Scientist: The target is an Actinobacteria/chloroflexi VLRF1 release factor domain-containing protein from Micrococcaceae, possibly just one domain of it.

Its sequence is: MAEPRTVLVSGERLAGWLERFAQRNGGYTIDAGSPGGALTLNASNGCRAVLVPPLPPAQEAAGAPSVEALTAAAGEPRAVALILVRRGGYSVGVARNGRLLASKTGTRYVQSRTAAGGWSQQRFARRRANQASSLVQAAAEHASAVFSAHPIDCVQLGGDRTLALEVLAHPALTQYAHLPRLPFTAVPDPRLAVLERAAAEAMSVRITITDPPEAAAG

The starting design is a 65-residue minibinder: QDYFFLDGDYERQLAEFIRLYQALGYSNREAYWNFQQIPDDDEFRIIFRLLIREYRERHRRDDDD

Backbone model:
């Protein structure tokens, strides 16, 4: 059964991706786009691809959507504020042109295993609840410090959606809550490497590919 | 269109979201884009409240330098 799948392709790699898509699927035509500057490709074998820019273009290009307009949108040197949060820790940073300009990664609490004897389950449970509140506070304060040194154009949240939203909603980040949002990204525990990958992919074109029903049966 | 996760006031809430976001200096297109990033009513209410706070904060400081 064919299910749509999504890949992320940087603006600089988009032309190559299109060439391979055409070769794999027998060529394609471009339909009039969806809202937001998206392109819809209909391949000769019935495969369909929808290419969506990371953010709406600052100005709608005259005429039909084009590969050039999509590449330009993905290549805009936007400063992206990244907020990646899970229960085990956080990474916050500013990215531009696929590179981190500044970052802070942290854990809220390093739990040690309770030795036999001295500590109770209630103390352990209370510490975990305090860790969650402290995690959001620490992430928001560090995000504020990191973001304030840069002009910020947009925000991406990732990890645990509830925790990441709590960080963005924190009073220290009020000035960023109105900024355009990149699509949420589900990431594993946000260590520095995860943040670097998110920074590299933040301004990517999102491509959703649907194979024709007959191909899906194989 | 995936905007049916809001309560029966969906059209009013969407219109107010767009209007508020435009008052903050964004185009109708940008406002609609940000609305699309919100997956459910709970997150919408949080974000909408934050936008209202930002708007009020800007107008409380009309004479900022």
């Amino acid at each position: 059964m064919a299910e749509p799948r999504t890949v992320l392709v940087s603006g600089e790699r988009l032309a190559g991706w299109l060439e391979r898509f055409a070769q794999r699927n027998g060529g394609y035509t471009i339909d009039a786009g969806s809202p937001g500057g998206a392109l819809t490709l209909n391949a000769s074998n019935g495969c369909r691809a929808v290419l969506v820019p990371p953010l709406p273009p600052a100005q709608e290009a005259a005429g039909a959507p084009s590969v050039e307009a999509l590449t330009a949108a993905a290549g805009e040197p936007r400063a992206v504020a990244l907020i990646l949060v899970r229960r085990g820790g956080y990474s916050v940073g500013v990215a531009r042109n696929g590179r981190l300009l500044a970052s802070k990664t942290g854990t809220r609490y390093v739990q040690s295993r309770t030795a036999a004897g001295g500590w109770s389950q209630q103390r352990f449970a209370r510490r975990r609840a305090n860790q969650a509140s402290s995690l959001v506070q620490a992430a928001a304060e560090h995000a504020s410090a990191v973001f304030s040194a840069h002009p910020i154009d947009c925000v991406q949240l990732g990890g645990d959606r509830t925790l990441a939203l709590e960080v963005l909603a924190h009073p220290a980040l009020t000035q960023y809550a109105h900024l355009p949002r990149l699509p949420f990204t589900a990431v594993p525990d946000p260590r520095l490497a995860v943040l670097e990958r998110a920074a590299a992919e933040a301004m990517s074109v999102r491509i959703t590919i649907t194979d024709p029903p007959e191909a899906a049966a194989g | 269109q995936d905007y049916f996760f809001l309560d029966g006031d969906y059209e009013r809430q969407l219109a107010e979201f767009i209007r508020l976001y435009q008052a903050l200096g964004y185009s109708n297109r940008e406002a609609y884009w940000n609305f699309q990033q919100i997956p459910d009513d709970d997150e919408f209410r949080i974000i909408f409240r934050l936008l209202i706070r930002e708007y009020r904060e800007r107008h409380r400081r009309d004479d900022d330098d």

What does the site look like?

Colleague: It combines a helical stretch of the target, including Arg161, Leu165 and Ala169, with loops around Pro54 to Glu60 and His178 to Phe184. All structures and outcomes here are computed, not measured. Each step makes one substitution in the parent, the best design so far.

Scientist: Take arginine 29 to tryptophan, in the binder's second helix. Is that variant predicted to bind more strongly?

Colleague: No, it is predicted to bind far more weakly. Arg29 lies against the target's Gly36 and Pro56 and forms a salt bridge with its Glu60. The variant has no reliable placement on the target, perhaps because a neutral ring cannot replace that charge pair.

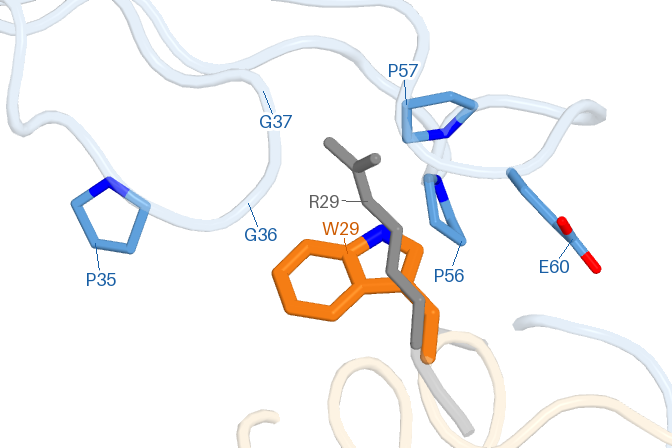
Arginine 29 to tryptophan, with the old side chain gray, the new one orange and target residues, including Gly36, Pro56 and Glu60, blue. Dashes in these pictures mark polar contacts in a single prediction; the text counts only contacts that most of the models share.

Scientist: Which way does tyrosine 21 to tryptophan, in the first helix, shift affinity?

Colleague: Downward; predicted affinity drops sharply. Tyr21 rests on the target's His178 and hydrogen bonds to its backbone. Tryptophan is larger and lacks the hydroxyl, so it probably cannot reproduce that geometry, though its own contacts are uncertain.

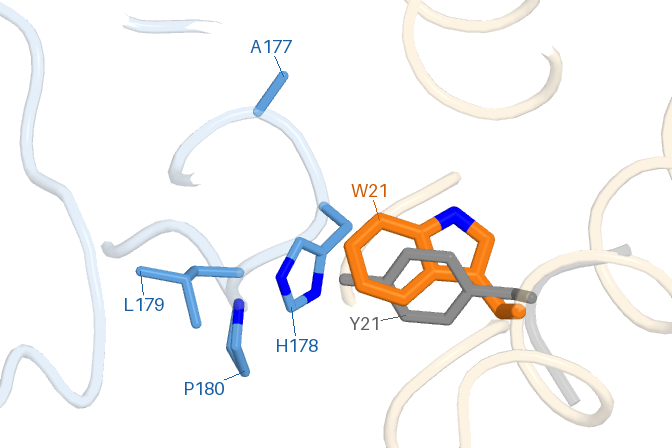
Tyrosine 21 to tryptophan, with target residues Ala177 to Pro180.

Scientist: What's glutamine 37 to leucine, in the second helix, likely to do to binding?

Colleague: It is expected to diminish it greatly. Gln37 sits against the target's Arg181, and with leucine no dependable complex emerges. A polar amide may suit the surroundings of that arginine better than a hydrocarbon does.

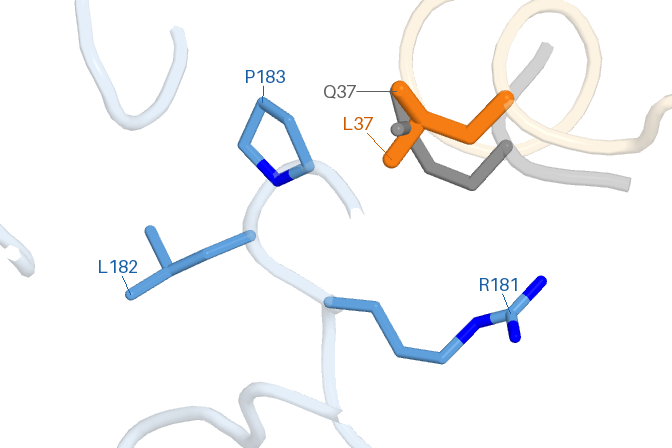
Glutamine 37 to leucine, with the target's Arg181, Leu182 and Pro183.

Scientist: Tell me if leucine 50 to arginine, in the third helix, compromises binding.

Colleague: Yes, modelled binding is badly compromised. Leu50 touches the target's Ala169 and Ala177, while the variant cannot be placed with confidence. A long, charged side chain is plausibly hard to accommodate against that small nonpolar patch.

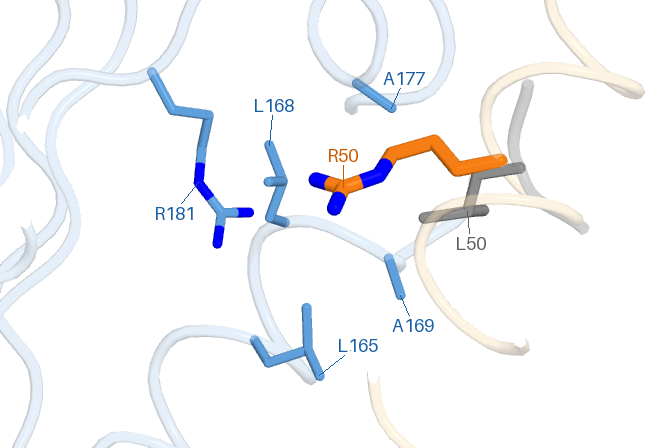
Leucine 50 to arginine, overlaid on the parent's pose, with the target's Leu165, Ala169, Ala177 and Arg181.

Scientist: Is arginine 58 to asparagine, further along that helix, an improvement over the parent?

Colleague: No, the prediction is a large setback. Arg58 hydrogen bonds to the target's His178. Asparagine can form such bonds too, but may be too short to reach, and the variant has no well-defined binding mode.

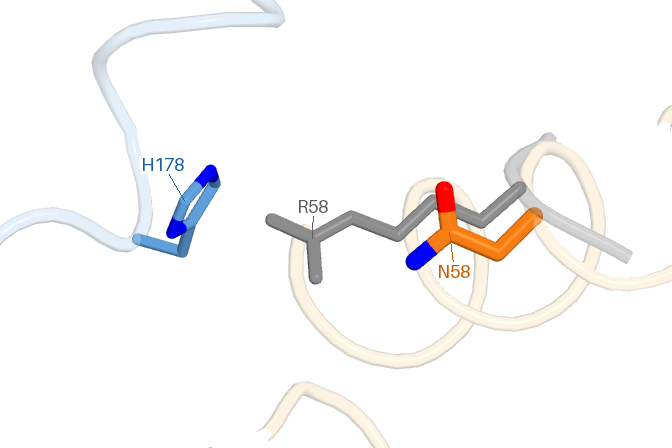
Arginine 58 to asparagine, with the target's His178.

Scientist: Would glutamate 43 to lysine, early in the third helix, be expected to raise or lower binding?

Colleague: Lower it, most likely, and by a lot. Glu43 forms salt bridges with the target's Arg161 and Arg181 and leans on its Leu165. Lysine would put a positive charge beside those arginines, and repulsion could explain why no convincing complex is predicted.

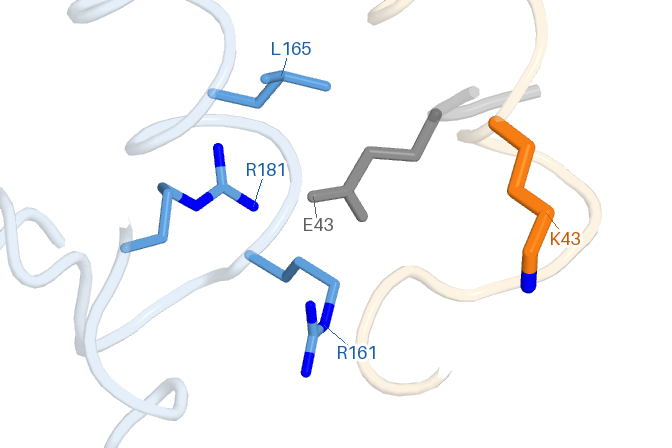
Glutamate 43 to lysine, overlaid on the parent's pose, with the target's Arg161, Leu165 and Arg181.

Scientist: Is the asparagine 34 to isoleucine variant, altered in the second helix, predicted to bind more strongly?

Colleague: No, its computed binding is much weaker. Asn34 contacts the target's Pro180 and hydrogen bonds to the backbone of its Arg181. Where the variant sits is unclear, but isoleucine's side chain cannot make that bond and might leave a backbone group without a partner.

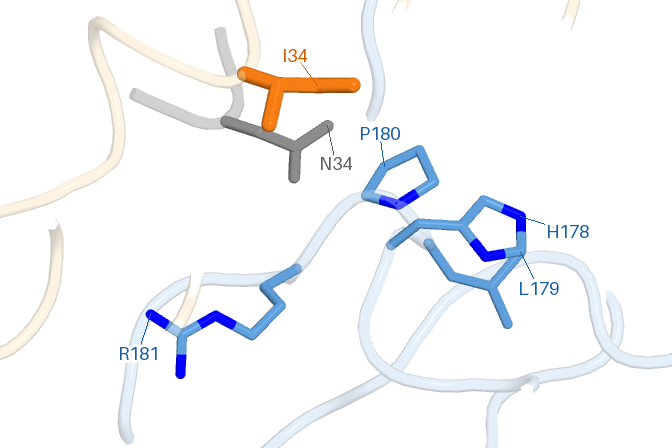
Asparagine 34 to isoleucine, with target residues His178 to Arg181.

Scientist: Predict the direction in which arginine 58 to lysine shifts affinity.

Colleague: Downward; predicted affinity falls steeply, so the starting design is still the parent. Lysine keeps the charge, yet gives no trustworthy pose. Together with the asparagine result, this suggests that the bond to the target's His178 depends on arginine's reach or its broad guanidinium group.

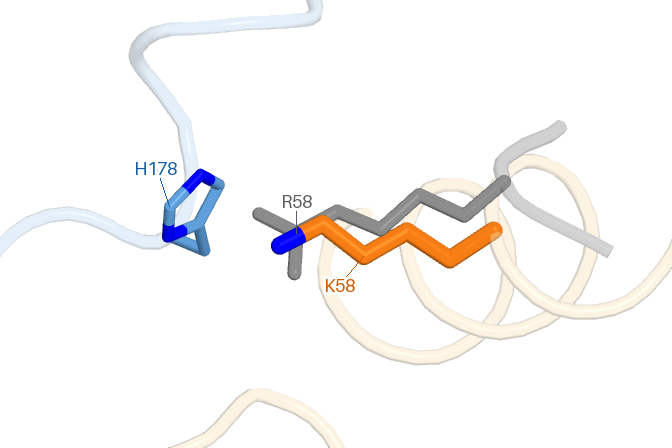
Arginine 58 to lysine, with the target's His178.

Scientist: What's glutamate 54 to valine, in the third helix, likely to do?

Colleague: It is predicted to enhance binding, and this variant becomes the parent. Both side chains lie against the target's His178, but valine may be cheaper to bury because it has no charge to strip of water. Elsewhere, the binder's Arg29 loses its contact with target Pro56, its Trp33 loses a hydrogen bond to the backbone of target Arg181, and its Gln37 stops touching that arginine. The contacts alone therefore don't explain the gain.

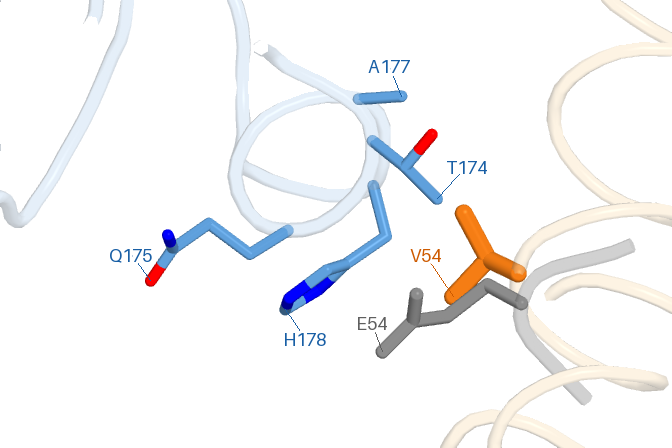
Glutamate 54 to valine, with the target's Thr174, Ala177 and His178.

Scientist: Tell me if leucine 50 to alanine compromises binding.

Colleague: It doesn't; it strengthens predicted binding, and Ala50 is carried forward with Val54. Alanine still touches the target's Ala169 but gives up Ala177. A smaller side chain may let the helix settle better, which also fits the arginine result.

Relative to the parent, the binder's Tyr21 gains packing against target His178, while its Trp33 and Asn34 gain hydrogen bonds to the target backbone at Arg181 and Leu179, respectively. In exchange, binder Tyr26 parts from target Pro180, and Trp33 from target Val52.

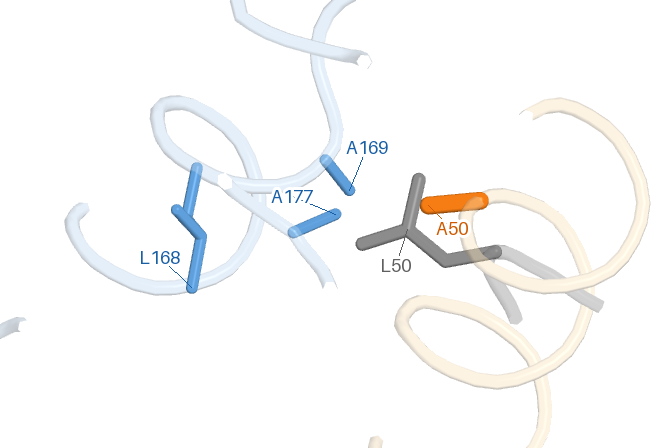
Leucine 50 to alanine, with the target's Leu168, Ala169 and Ala177.

Scientist: Is glutamate 43 to tryptophan an improvement over this parent?

Colleague: No, it is predicted to be far worse. Here Glu43 pairs with the target's Arg161 and touches its Leu165, whereas the variant finds no clear position. Tryptophan and lysine both remove the negative charge, so the salt bridge is probably what matters.

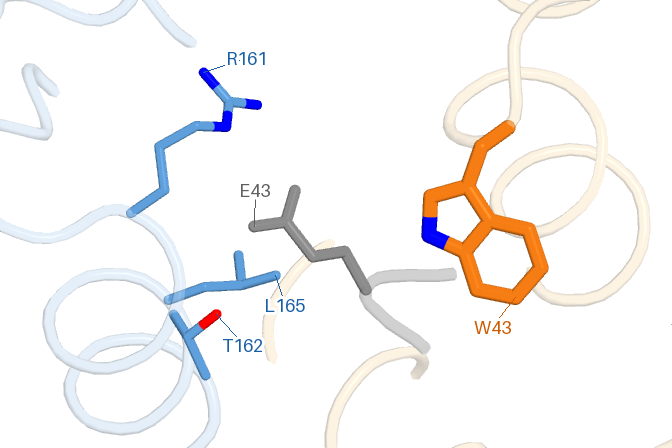
Glutamate 43 to tryptophan, overlaid on the parent's pose, with the target's Arg161, Thr162 and Leu165.

Scientist: Would arginine 53 to phenylalanine, in the third helix, raise or lower binding?

Colleague: It is expected to lower it substantially. In the parent, Arg53 hydrogen bonds to the target backbone at Ala169 and runs alongside Pro171 and Thr174. Phenylalanine offers a surface for packing but no side-chain donor, which may be why its complex is left unresolved.

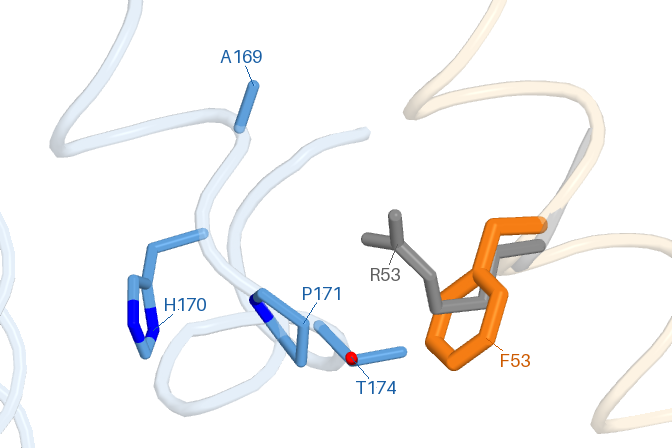
Arginine 53 to phenylalanine, with the target's Ala169, His170, Pro171 and Thr174.

Scientist: Next is glutamate 30 to leucine, in the second helix. Is it predicted to bind more strongly?

Colleague: Yes, modelled binding is stronger, and Leu30 joins the parent. Glu30 has no lasting contact with the target, while leucine rests on the target's Pro180. The binder's Arg29 also regains its contact with target Pro56. Covering a nonpolar proline ring with a nonpolar side chain is a plausible source of the gain.

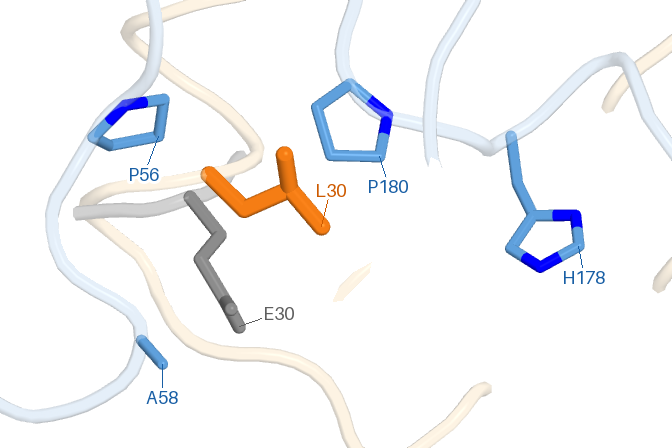
Glutamate 30 to leucine, with the target's Pro56, His178 and Pro180.

Scientist: Which way does valine 54 to leucine shift affinity?

Colleague: Neither; predicted affinity is about unchanged, so Val54 stays. In this parent valine touches the target's Thr174. Leucine reaches His178 as well, but the binder's Arg29 slips off target Pro56. Being nonpolar may matter more here than exact size.

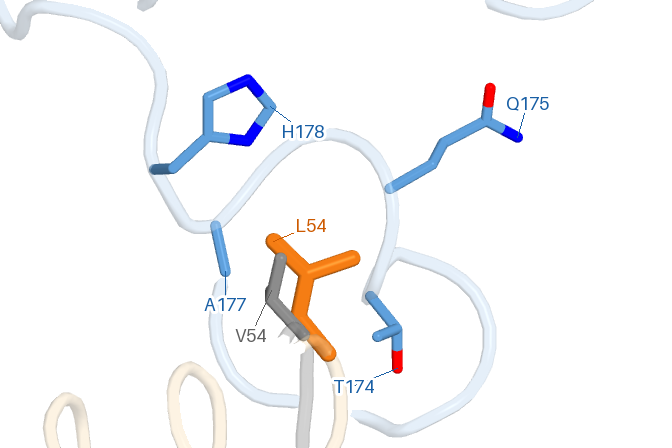
Valine 54 to leucine, with the target's Thr174, Ala177 and His178.

Scientist: What's isoleucine 47 to alanine, in the third helix, likely to do to binding?

Colleague: Likely nothing, by the prediction, and the parent keeps Ile47. Isoleucine sits against the target's Leu165, which alanine only grazes. The binder also loses a hydrogen bond from its Asn34 backbone to target Arg181, and the contact between its Leu51 and target Ala177. The contacts don't show why these losses are tolerated, though the binder's Glu43 and Ile46 may cover Leu165 well enough.

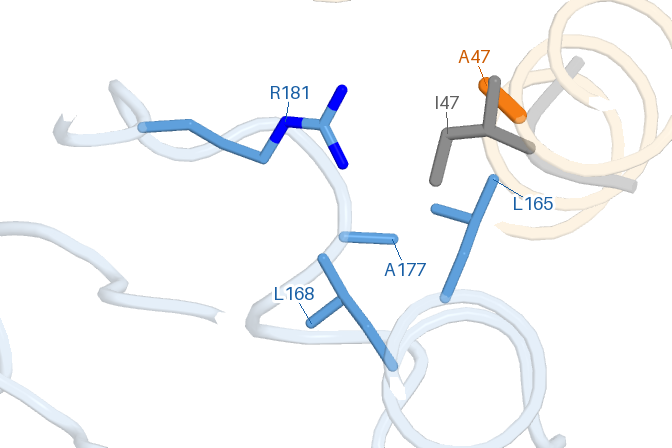
Isoleucine 47 to alanine, with the target's Leu165, Leu168, Ala177 and Arg181.

Scientist: Tell me if tryptophan 33 to serine, in the second helix, compromises binding.

Colleague: Yes, predicted binding suffers severely, and the parent stands. Trp33 spreads across the target's Pro54, Leu55 and Pro56 and hydrogen bonds to the backbone of its Arg181. Serine keeps only the Pro56 contact. The binder's Leu30 now reaches that proline too, but its Tyr21 and Leu51 lose packing against target His178 and Ala177, respectively. The large indole seems to bridge the target's loops in a way serine cannot.

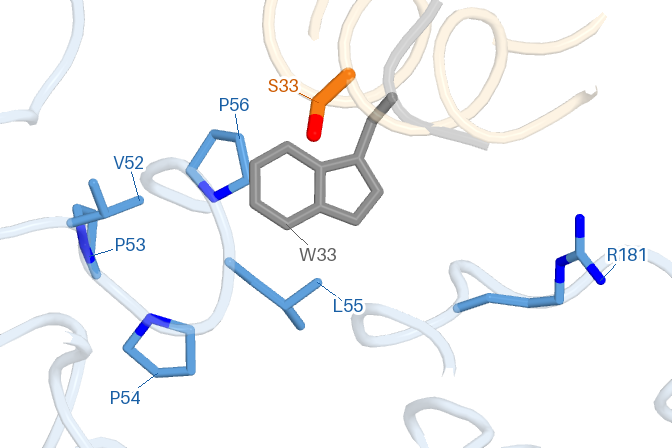
Tryptophan 33 to serine, with target residues Val52 to Pro56 and Arg181.

Scientist: Which design is best overall?

Colleague: The one combining glutamate 54 to valine, leucine 50 to alanine and glutamate 30 to leucine. It is predicted to bind far better than the starting design, with a confidently modelled interface.

Its sequence is: QDYFFLDGDYERQLAEFIRLYQALGYSNRLAYWNFQQIPDDDEFRIIFRALIRVYRERHRRDDDD

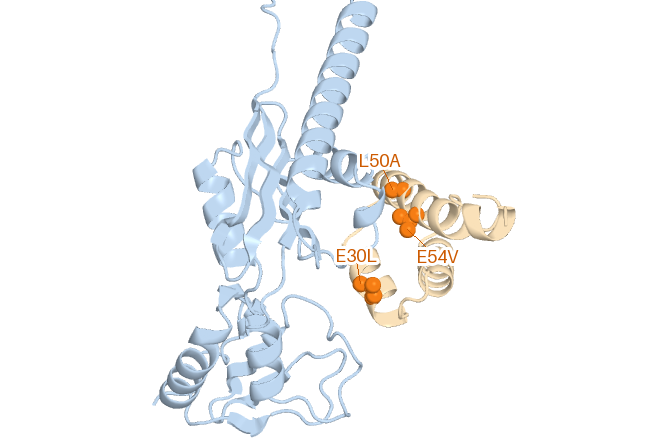
The final complex, with the target pale blue, the binder pale orange and the substituted Leu30, Ala50 and Val54 side chains as orange spheres.

Scientist: So what does this target want from a binder?

Colleague: The predictions favor hydrogen bonds to the target's backbone, supplied by the binder's Tyr21, Trp33, Asn34 and Arg53, with Trp33 also covering the proline-rich loop. They favor complementary charges, binder Arg29 facing target Glu60 and binder Glu43 facing target Arg161. They also favor keeping the binder's polar Gln37 beside target Arg181, and its Arg58 bonded to target His178.

The predicted gains come from nonpolar side chains of suitable size on the binder: leucine at 30 over target Pro180, a small alanine at 50 against target Ala169, and valine at 54, where leucine does about as well. Position 47 tolerates alanine.

The predictions argue against trading the binder's hydrogen-bonding or salt-bridging side chains for hydrophobic ones, reversing the charge at 43, putting a long charged residue at 50 or shrinking Trp33. Even similar-looking replacements, tryptophan at 21 or lysine at 58, are expected to cost a great deal.